Interviewer: The target is small ribosomal subunit protein bS6 from Chloroflexota: MEVLLREYELAVVIRPDLGEEELPEALERVRRLVTSRGGEIVKEDQWGKRRLAYPIGKHLEGNYLISEVKLPPERIKDIESGLHISEEVLRHILIRKDD

The starting minibinder is: GKWTYYFDNLGDSDSDAEITITPIKGGKVLIEYYKDGKLIESITASNSSAGIFSALKKLAKKLRKKPKYFNKKSQKSFEDDVAFIIEIRNR

Designer: Every structure and every effect on binding here comes from computer prediction, not measurement.

Interviewer: The first round combines Tyr6Gln, in the binder's first strand, with Asp80Gln and Glu87Arg in its second helix. Which way does predicted affinity move?

Designer: Downward. Neither version has a reliable placement on the target, so contacts cannot explain it. The starting design remains the template, the design each round modifies and is compared with.

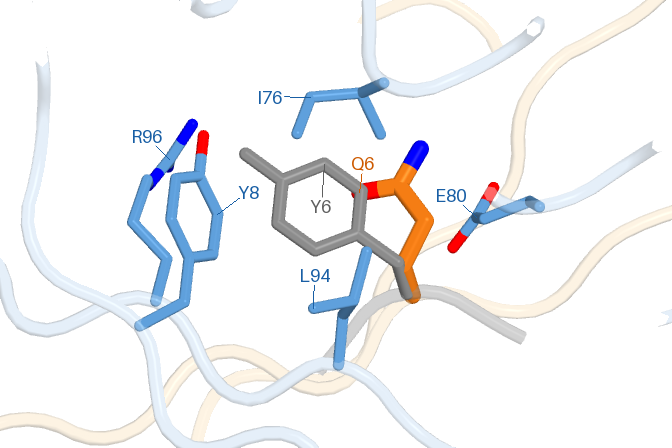
Tyr6Gln near target Tyr8, Leu94 and Arg96, with the old side chain gray, the new one orange and target residues blue. The close-ups each come from a single predicted structure, whose polar contacts are dashed; only those that persist from model to model count as bonds in the text.

Interviewer: Thr4, also in the binder's first strand, has no dependable contacts yet. Would you call Thr4Asp a stronger or weaker binder?

Designer: Weaker, by prediction, so it is dropped. Aspartate generally suits strands less than threonine does, but with the placement still uncertain, that is a guess.

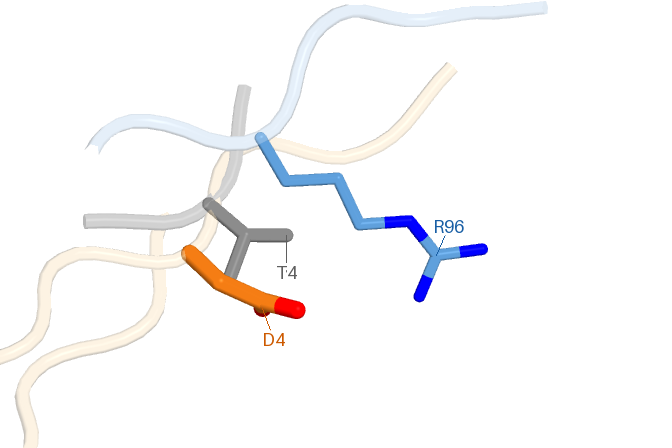
Thr4Asp near target Arg96.

Interviewer: Ile88 is near the end of the binder's second helix, likewise without a known partner. What happens to binding with Ile88Leu?

Designer: It is predicted to improve, and this becomes the template. The binder now docks convincingly, with Leu88 against Ala11 in the target's sheet. Leucine's greater liking for helices may help here, though this contact hardly explains the whole change.

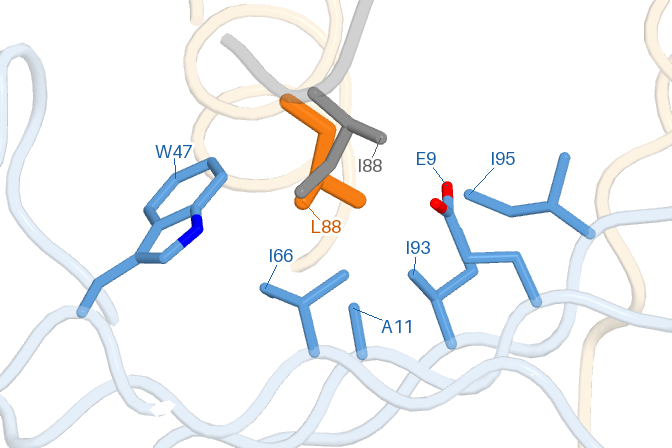
Ile88Leu with target Ala11, Trp47 and Ile66.

Interviewer: Starting from that leucine on target Ala11, is Leu88Ala likely to strengthen binding?

Designer: No, it is predicted to weaken it greatly, and the docking becomes uncertain again. A methyl group is probably too short to cover this hydrophobic patch. Leucine stays.

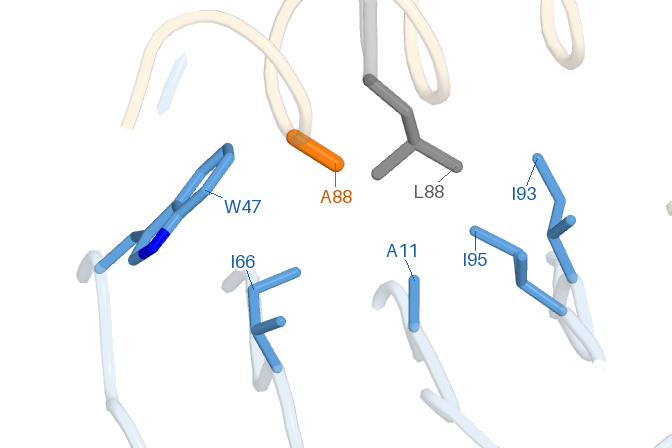
Leu88Ala with target Ala11, Trp47 and Ile66.

Interviewer: Next come Asp8Asn, Asp80Gly and Phe84Leu. In the binder's first strand, Asp8 lies against target Glu80. In its second helix, Asp80 forms a salt bridge with target Arg91, while Phe84 spreads over a patch including target Val13, Tyr64 and Ile93. Is this variant predicted to be the better binder?

Designer: Yes, predicted better, and all three enter the template. Asn8 hydrogen-bonds to the backbone of target Glu80, Gly80 only grazes the target, and Leu84 rests on target Tyr64 and Ile93. Removing an acid beside a glutamate may relieve repulsion, but no mutation can be credited individually.

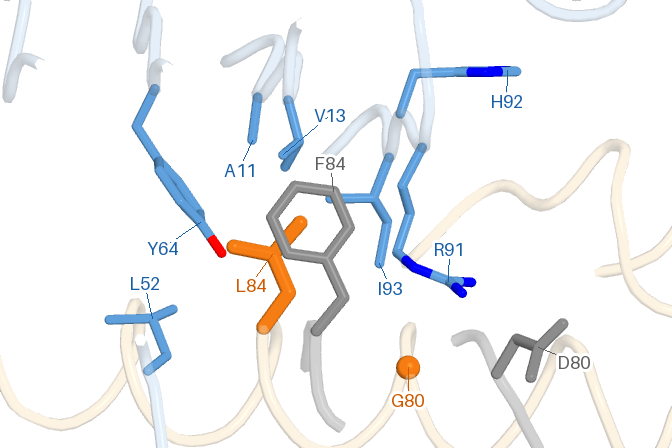
Phe84Leu and Asp80Gly with target Val13, Tyr64, Arg91 and Ile93.

Interviewer: Binder Asn8 now has that hydrogen bond to target Glu80. Where does predicted affinity go with Asn8Ser?

Designer: Nowhere much, so asparagine stays. Serine also hydrogen-bonds to target Glu80, although binder Leu84 loses touch with target Tyr64. Either small, neutral, polar side chain seems adequate.

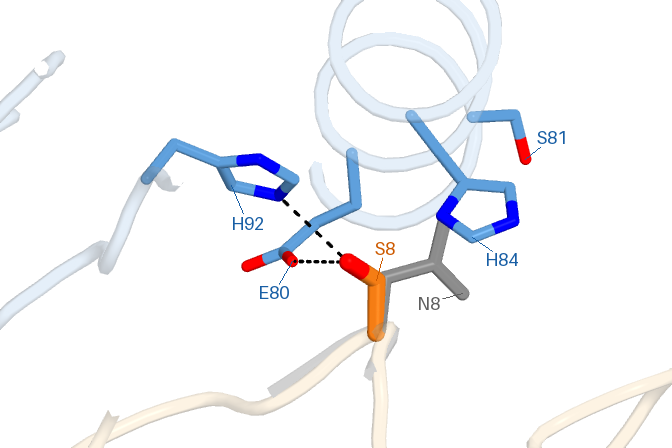
Asn8Ser with target Glu80 and His84.

Interviewer: Binder Lys2, in a loop, pairs backbone to backbone with target Asp98. Binder Tyr6 does the same with target Leu94 and packs against it and target Tyr8. Would Lys2Phe with Tyr6Phe make a stronger or weaker binder?

Designer: Much weaker in the prediction, with no trustworthy docking left, so both are discarded. One removes a positive charge near the target's acidic tail and the other a hydroxyl, but their effects cannot be separated.

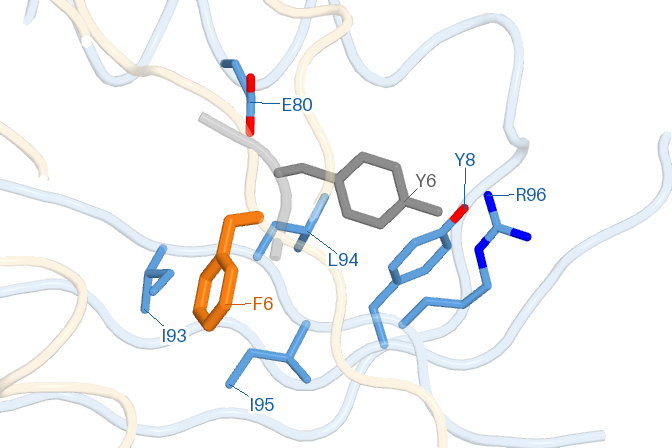
Tyr6Phe with target Tyr8, Leu94 and Arg96.

Interviewer: Trp3, in the binder's first strand, leans on target Lys97. What does Trp3Thr do to binding?

Designer: Predicted binding improves, and Thr3 joins the template. It only brushes target Ile95, Arg96 and Lys97, and binder Asp16 stops packing against target Lys77, so added contact is not the explanation. Threonine's preference for strands may steady the pairing with the target's sheet.

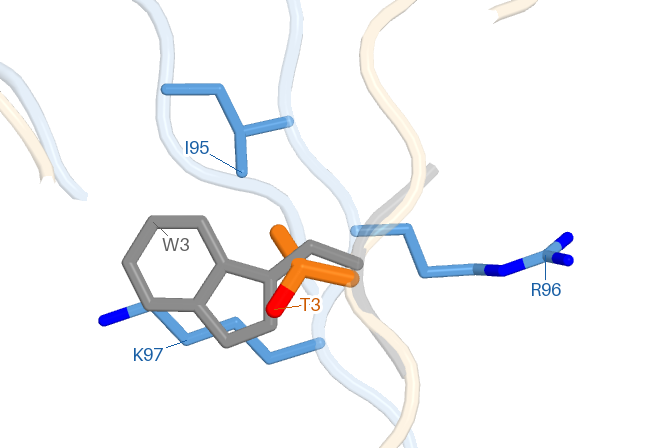
Trp3Thr with target Ile95, Arg96 and Lys97.

Interviewer: Ala50, in the binder's first helix, hydrogen-bonds through its backbone to Tyr54 in a target loop. Is Ala50Phe likely to strengthen binding?

Designer: No, it is predicted to be neutral and is not kept. The new ring finds no lasting partner. Binder Phe53 picks up target Tyr54, while binder Glu79 loses its salt bridge to target Lys58, so the changes may cancel.

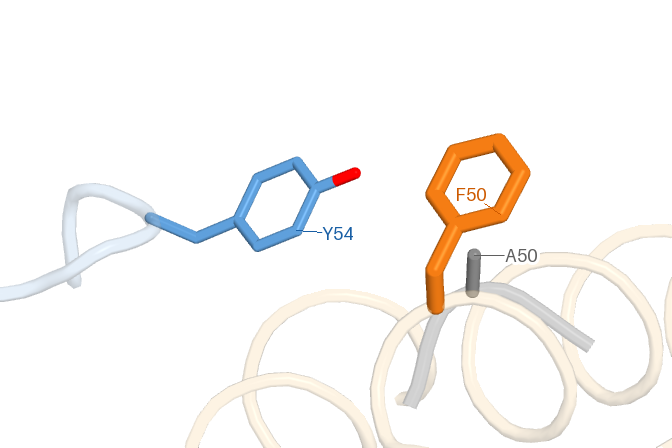
Ala50Phe near target Tyr54.

Interviewer: Besides its contacts with target Tyr8 and Leu94, binder Tyr6 now hydrogen-bonds to target Arg96. Is Tyr6Ile predicted to be the better binder?

Designer: No, predicted comparable, and tyrosine remains. Isoleucine keeps the backbone bond and packing with target Leu94 but gives up the other contacts, while binder Thr4 settles against target Arg96. The strand pairing may matter more than the ring or its hydroxyl.

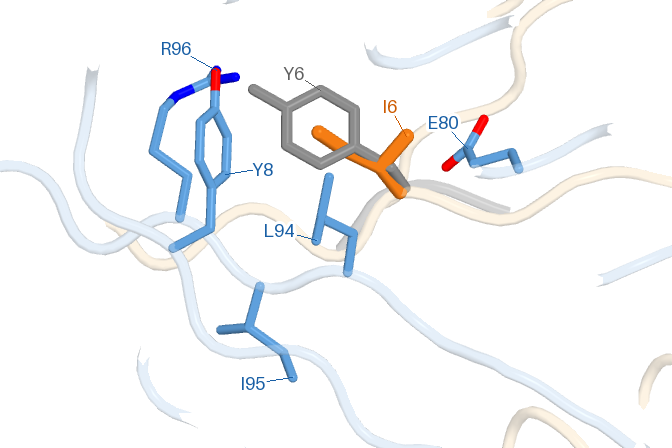
Tyr6Ile with target Tyr8, Leu94 and Arg96.

Interviewer: In the binder's second helix, Asp81 forms a salt bridge with target Arg91, and Leu88 now covers target Ala11, Trp47 and Ile66. Which direction does predicted affinity take with Asp81Phe and Leu88Met?

Designer: It stays put, as does the template. Phe81 packs against target Arg91, and Met88 reaches target Glu9, Ala11, Ile66 and Ile95. Extra packing may offset lost polar contacts, including that salt bridge, though either mutation could mask the other.

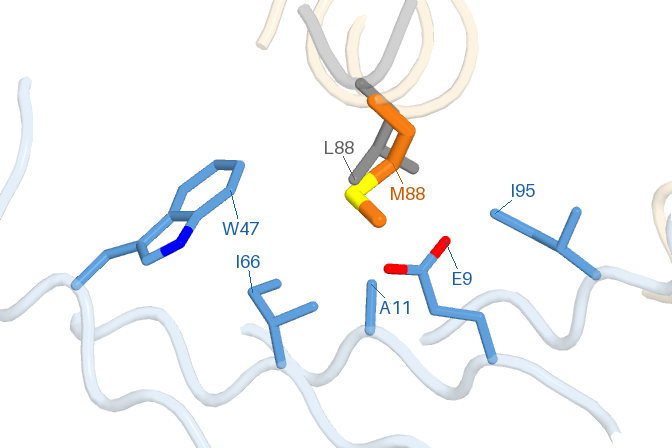
Leu88Met with target Glu9, Ala11, Ile66 and Ile95.

Interviewer: Binder Lys2 still has its backbone bond to target Asp98. Is Lys2His a stronger or weaker binder?

Designer: The prediction says weaker, so lysine stays. Histidine keeps that bond and adds hydrogen bonding and packing with target Asp98, while some distant contacts disappear. The contacts give no clear explanation. Perhaps the acidic tail prefers a full positive charge, which would also fit the earlier result involving Lys2Phe.

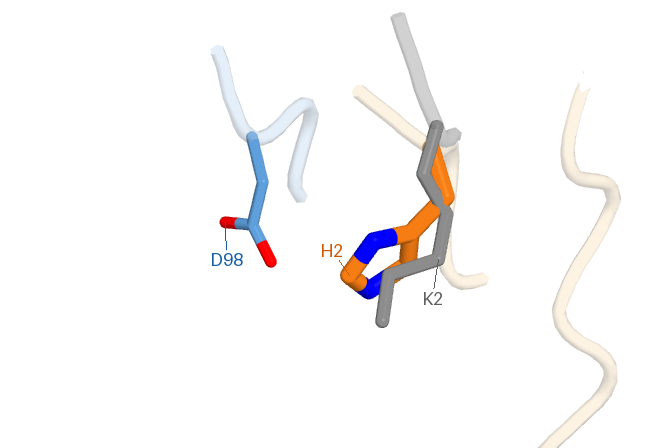
Lys2His with target Asp98.

Interviewer: With binder Leu88 on target Ala11, Trp47 and Ile66, what happens to binding under the reversal Leu88Ile?

Designer: It is predicted to stay level, and leucine is retained. Isoleucine packs on target Ala11 and Ile95. Leucine's earlier advantage therefore seems to depend on context: with the other mutations in place, either shape serves.

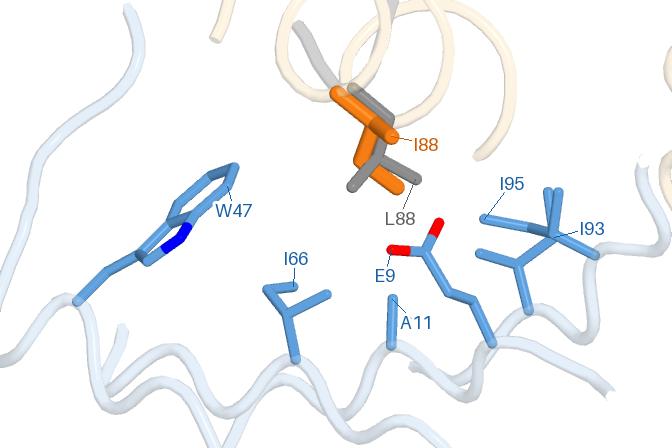
Leu88Ile with target Ala11, Trp47, Ile66 and Ile95.

Interviewer: Phe53, in the binder's first helix, rests on target Pro55 and Ile56. Is Phe53Leu likely to strengthen binding?

Designer: No, the predicted effect is neutral, so the template is unchanged. Leucine makes no persistent contact, and other contacts reshuffle, with binder Glu79 trading target Lys58 for Tyr54. This target loop seems to accept several arrangements.

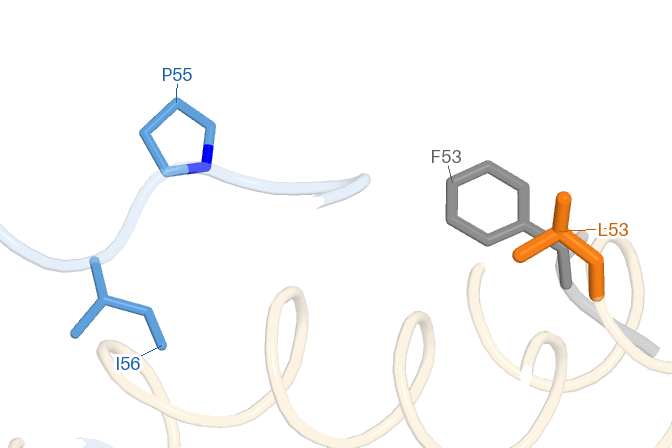
Phe53Leu near target Pro55 and Ile56.

Interviewer: Binder Leu10, in a loop, just skims target His84. Asp16, in the binder's second strand, forms a salt bridge with target Lys77. Is the variant with Leu10Ala and Asp16Val predicted to bind better?

Designer: Yes, predicted better, and it becomes the template. Ala10 has no steady partner, while Val16 packs against Lys77 and Glu80 on the target's helix. Binder Tyr6 gains target Ile76, and binder Glu79 moves from target Lys58 to Tyr54. Valine suits a strand and can cover the carbon stems of charged side chains without repelling the glutamate. That may outweigh the salt bridge, but Leu10Ala could contribute too.

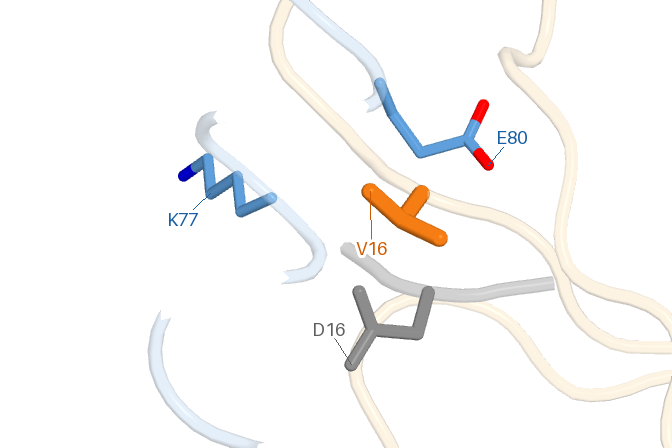
Asp16Val with target Lys77 and Glu80.

Interviewer: In this template, binder Leu88 touches target Ala11 and Trp47. Which way does predicted affinity move with Leu88Tyr?

Designer: Downward, so it is set aside. Tyrosine hydrogen-bonds to target Glu9 and Lys97 and packs on Ile95, but leaves Ala11 and Trp47. Binder Ile85 also loses target Ile93. The long, polar-tipped ring probably trades snug hydrophobic packing for less valuable bonds at the rim.

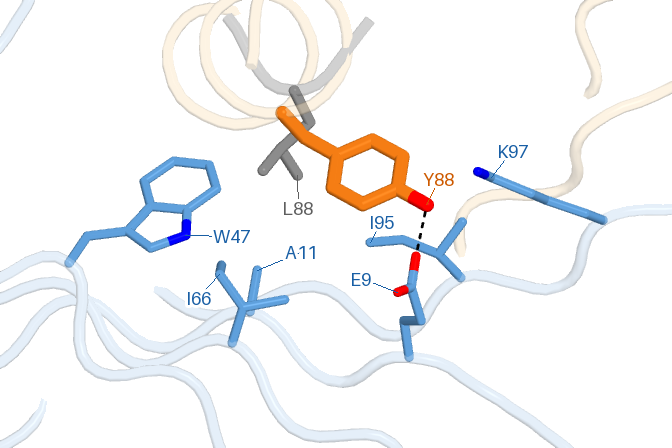
Leu88Tyr with target Glu9, Ala11, Trp47 and Lys97.

Interviewer: Binder Tyr69, in a loop, and Ser74, in the second helix, have no regular contact with the target. Would Tyr69Trp with Ser74Asn be stronger or weaker?

Designer: Weaker, as modelled, and neither is kept. The new residues make no steady contact either, so the interface doesn't explain it. The effect may lie within the binder's own fold.

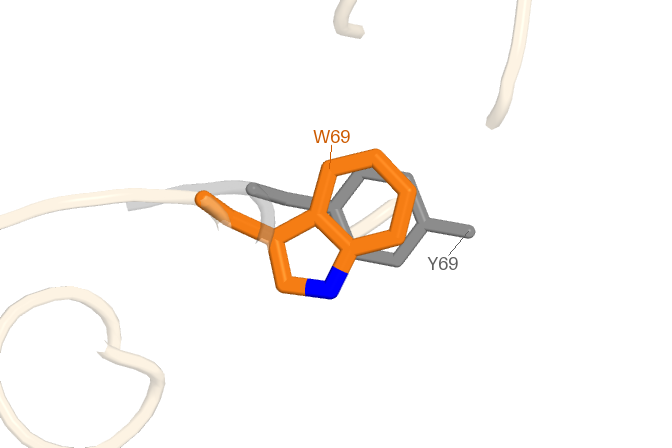
Tyr69Trp, with no target residue near enough to draw.

Interviewer: Which design comes out best overall?

Designer: The one carrying Trp3Thr, Asp8Asn, Leu10Ala, Asp16Val, Asp80Gly, Phe84Leu and Ile88Leu. It is predicted to bind far better than the start, with a confidently modelled interface: GKTTYYFNNAGDSDSVAEITITPIKGGKVLIEYYKDGKLIESITASNSSAGIFSALKKLAKKLRKKPKYFNKKSQKSFEGDVALIIELRNR

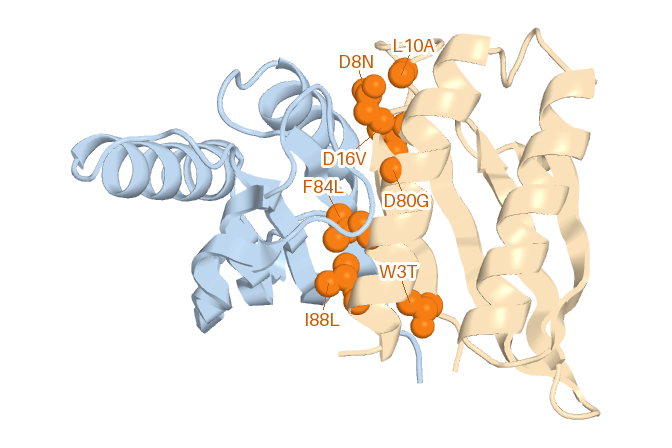
The final complex, with the target pale blue, the binder pale orange and side chains that differ from the start as orange spheres.

Interviewer: What does this target want from a binder?

Designer: The predictions favor a strand that extends the target's sheet, with binder Lys2, Thr4 and Tyr6 pairing through their backbones with target Asp98, Arg96 and Leu94. They prefer lysine at binder position 2, threonine over tryptophan at 3, and tyrosine or isoleucine at 6.

They also favor a helix laying medium-sized hydrophobic side chains across that sheet: binder Leu84 on target Val13 and Ile93, Ile85 on Ile93, and Leu88 on Ala11 and Trp47. Isoleucine can serve at 88 in the right context, as can methionine alongside Asp81Phe. Salt bridges border this patch, from binder Asp81, Glu87 and Arg91 to target Arg91, Arg50 and Glu9 respectively.

Facing the target's helix, the best design has neutral residues: binder Asn8, which ends up hydrogen-bonded to target His84, and Val16 against target Lys77 and Glu80. Both replace aspartates, though each arrives with other mutations.

The predictions argue against alanine or tyrosine at binder position 88, histidine at 2 and, less certainly, aspartate at 4. They also discourage choosing a side chain simply because it adds hydrogen bonds, since His2 and Tyr88 both do and are predicted to bind worse.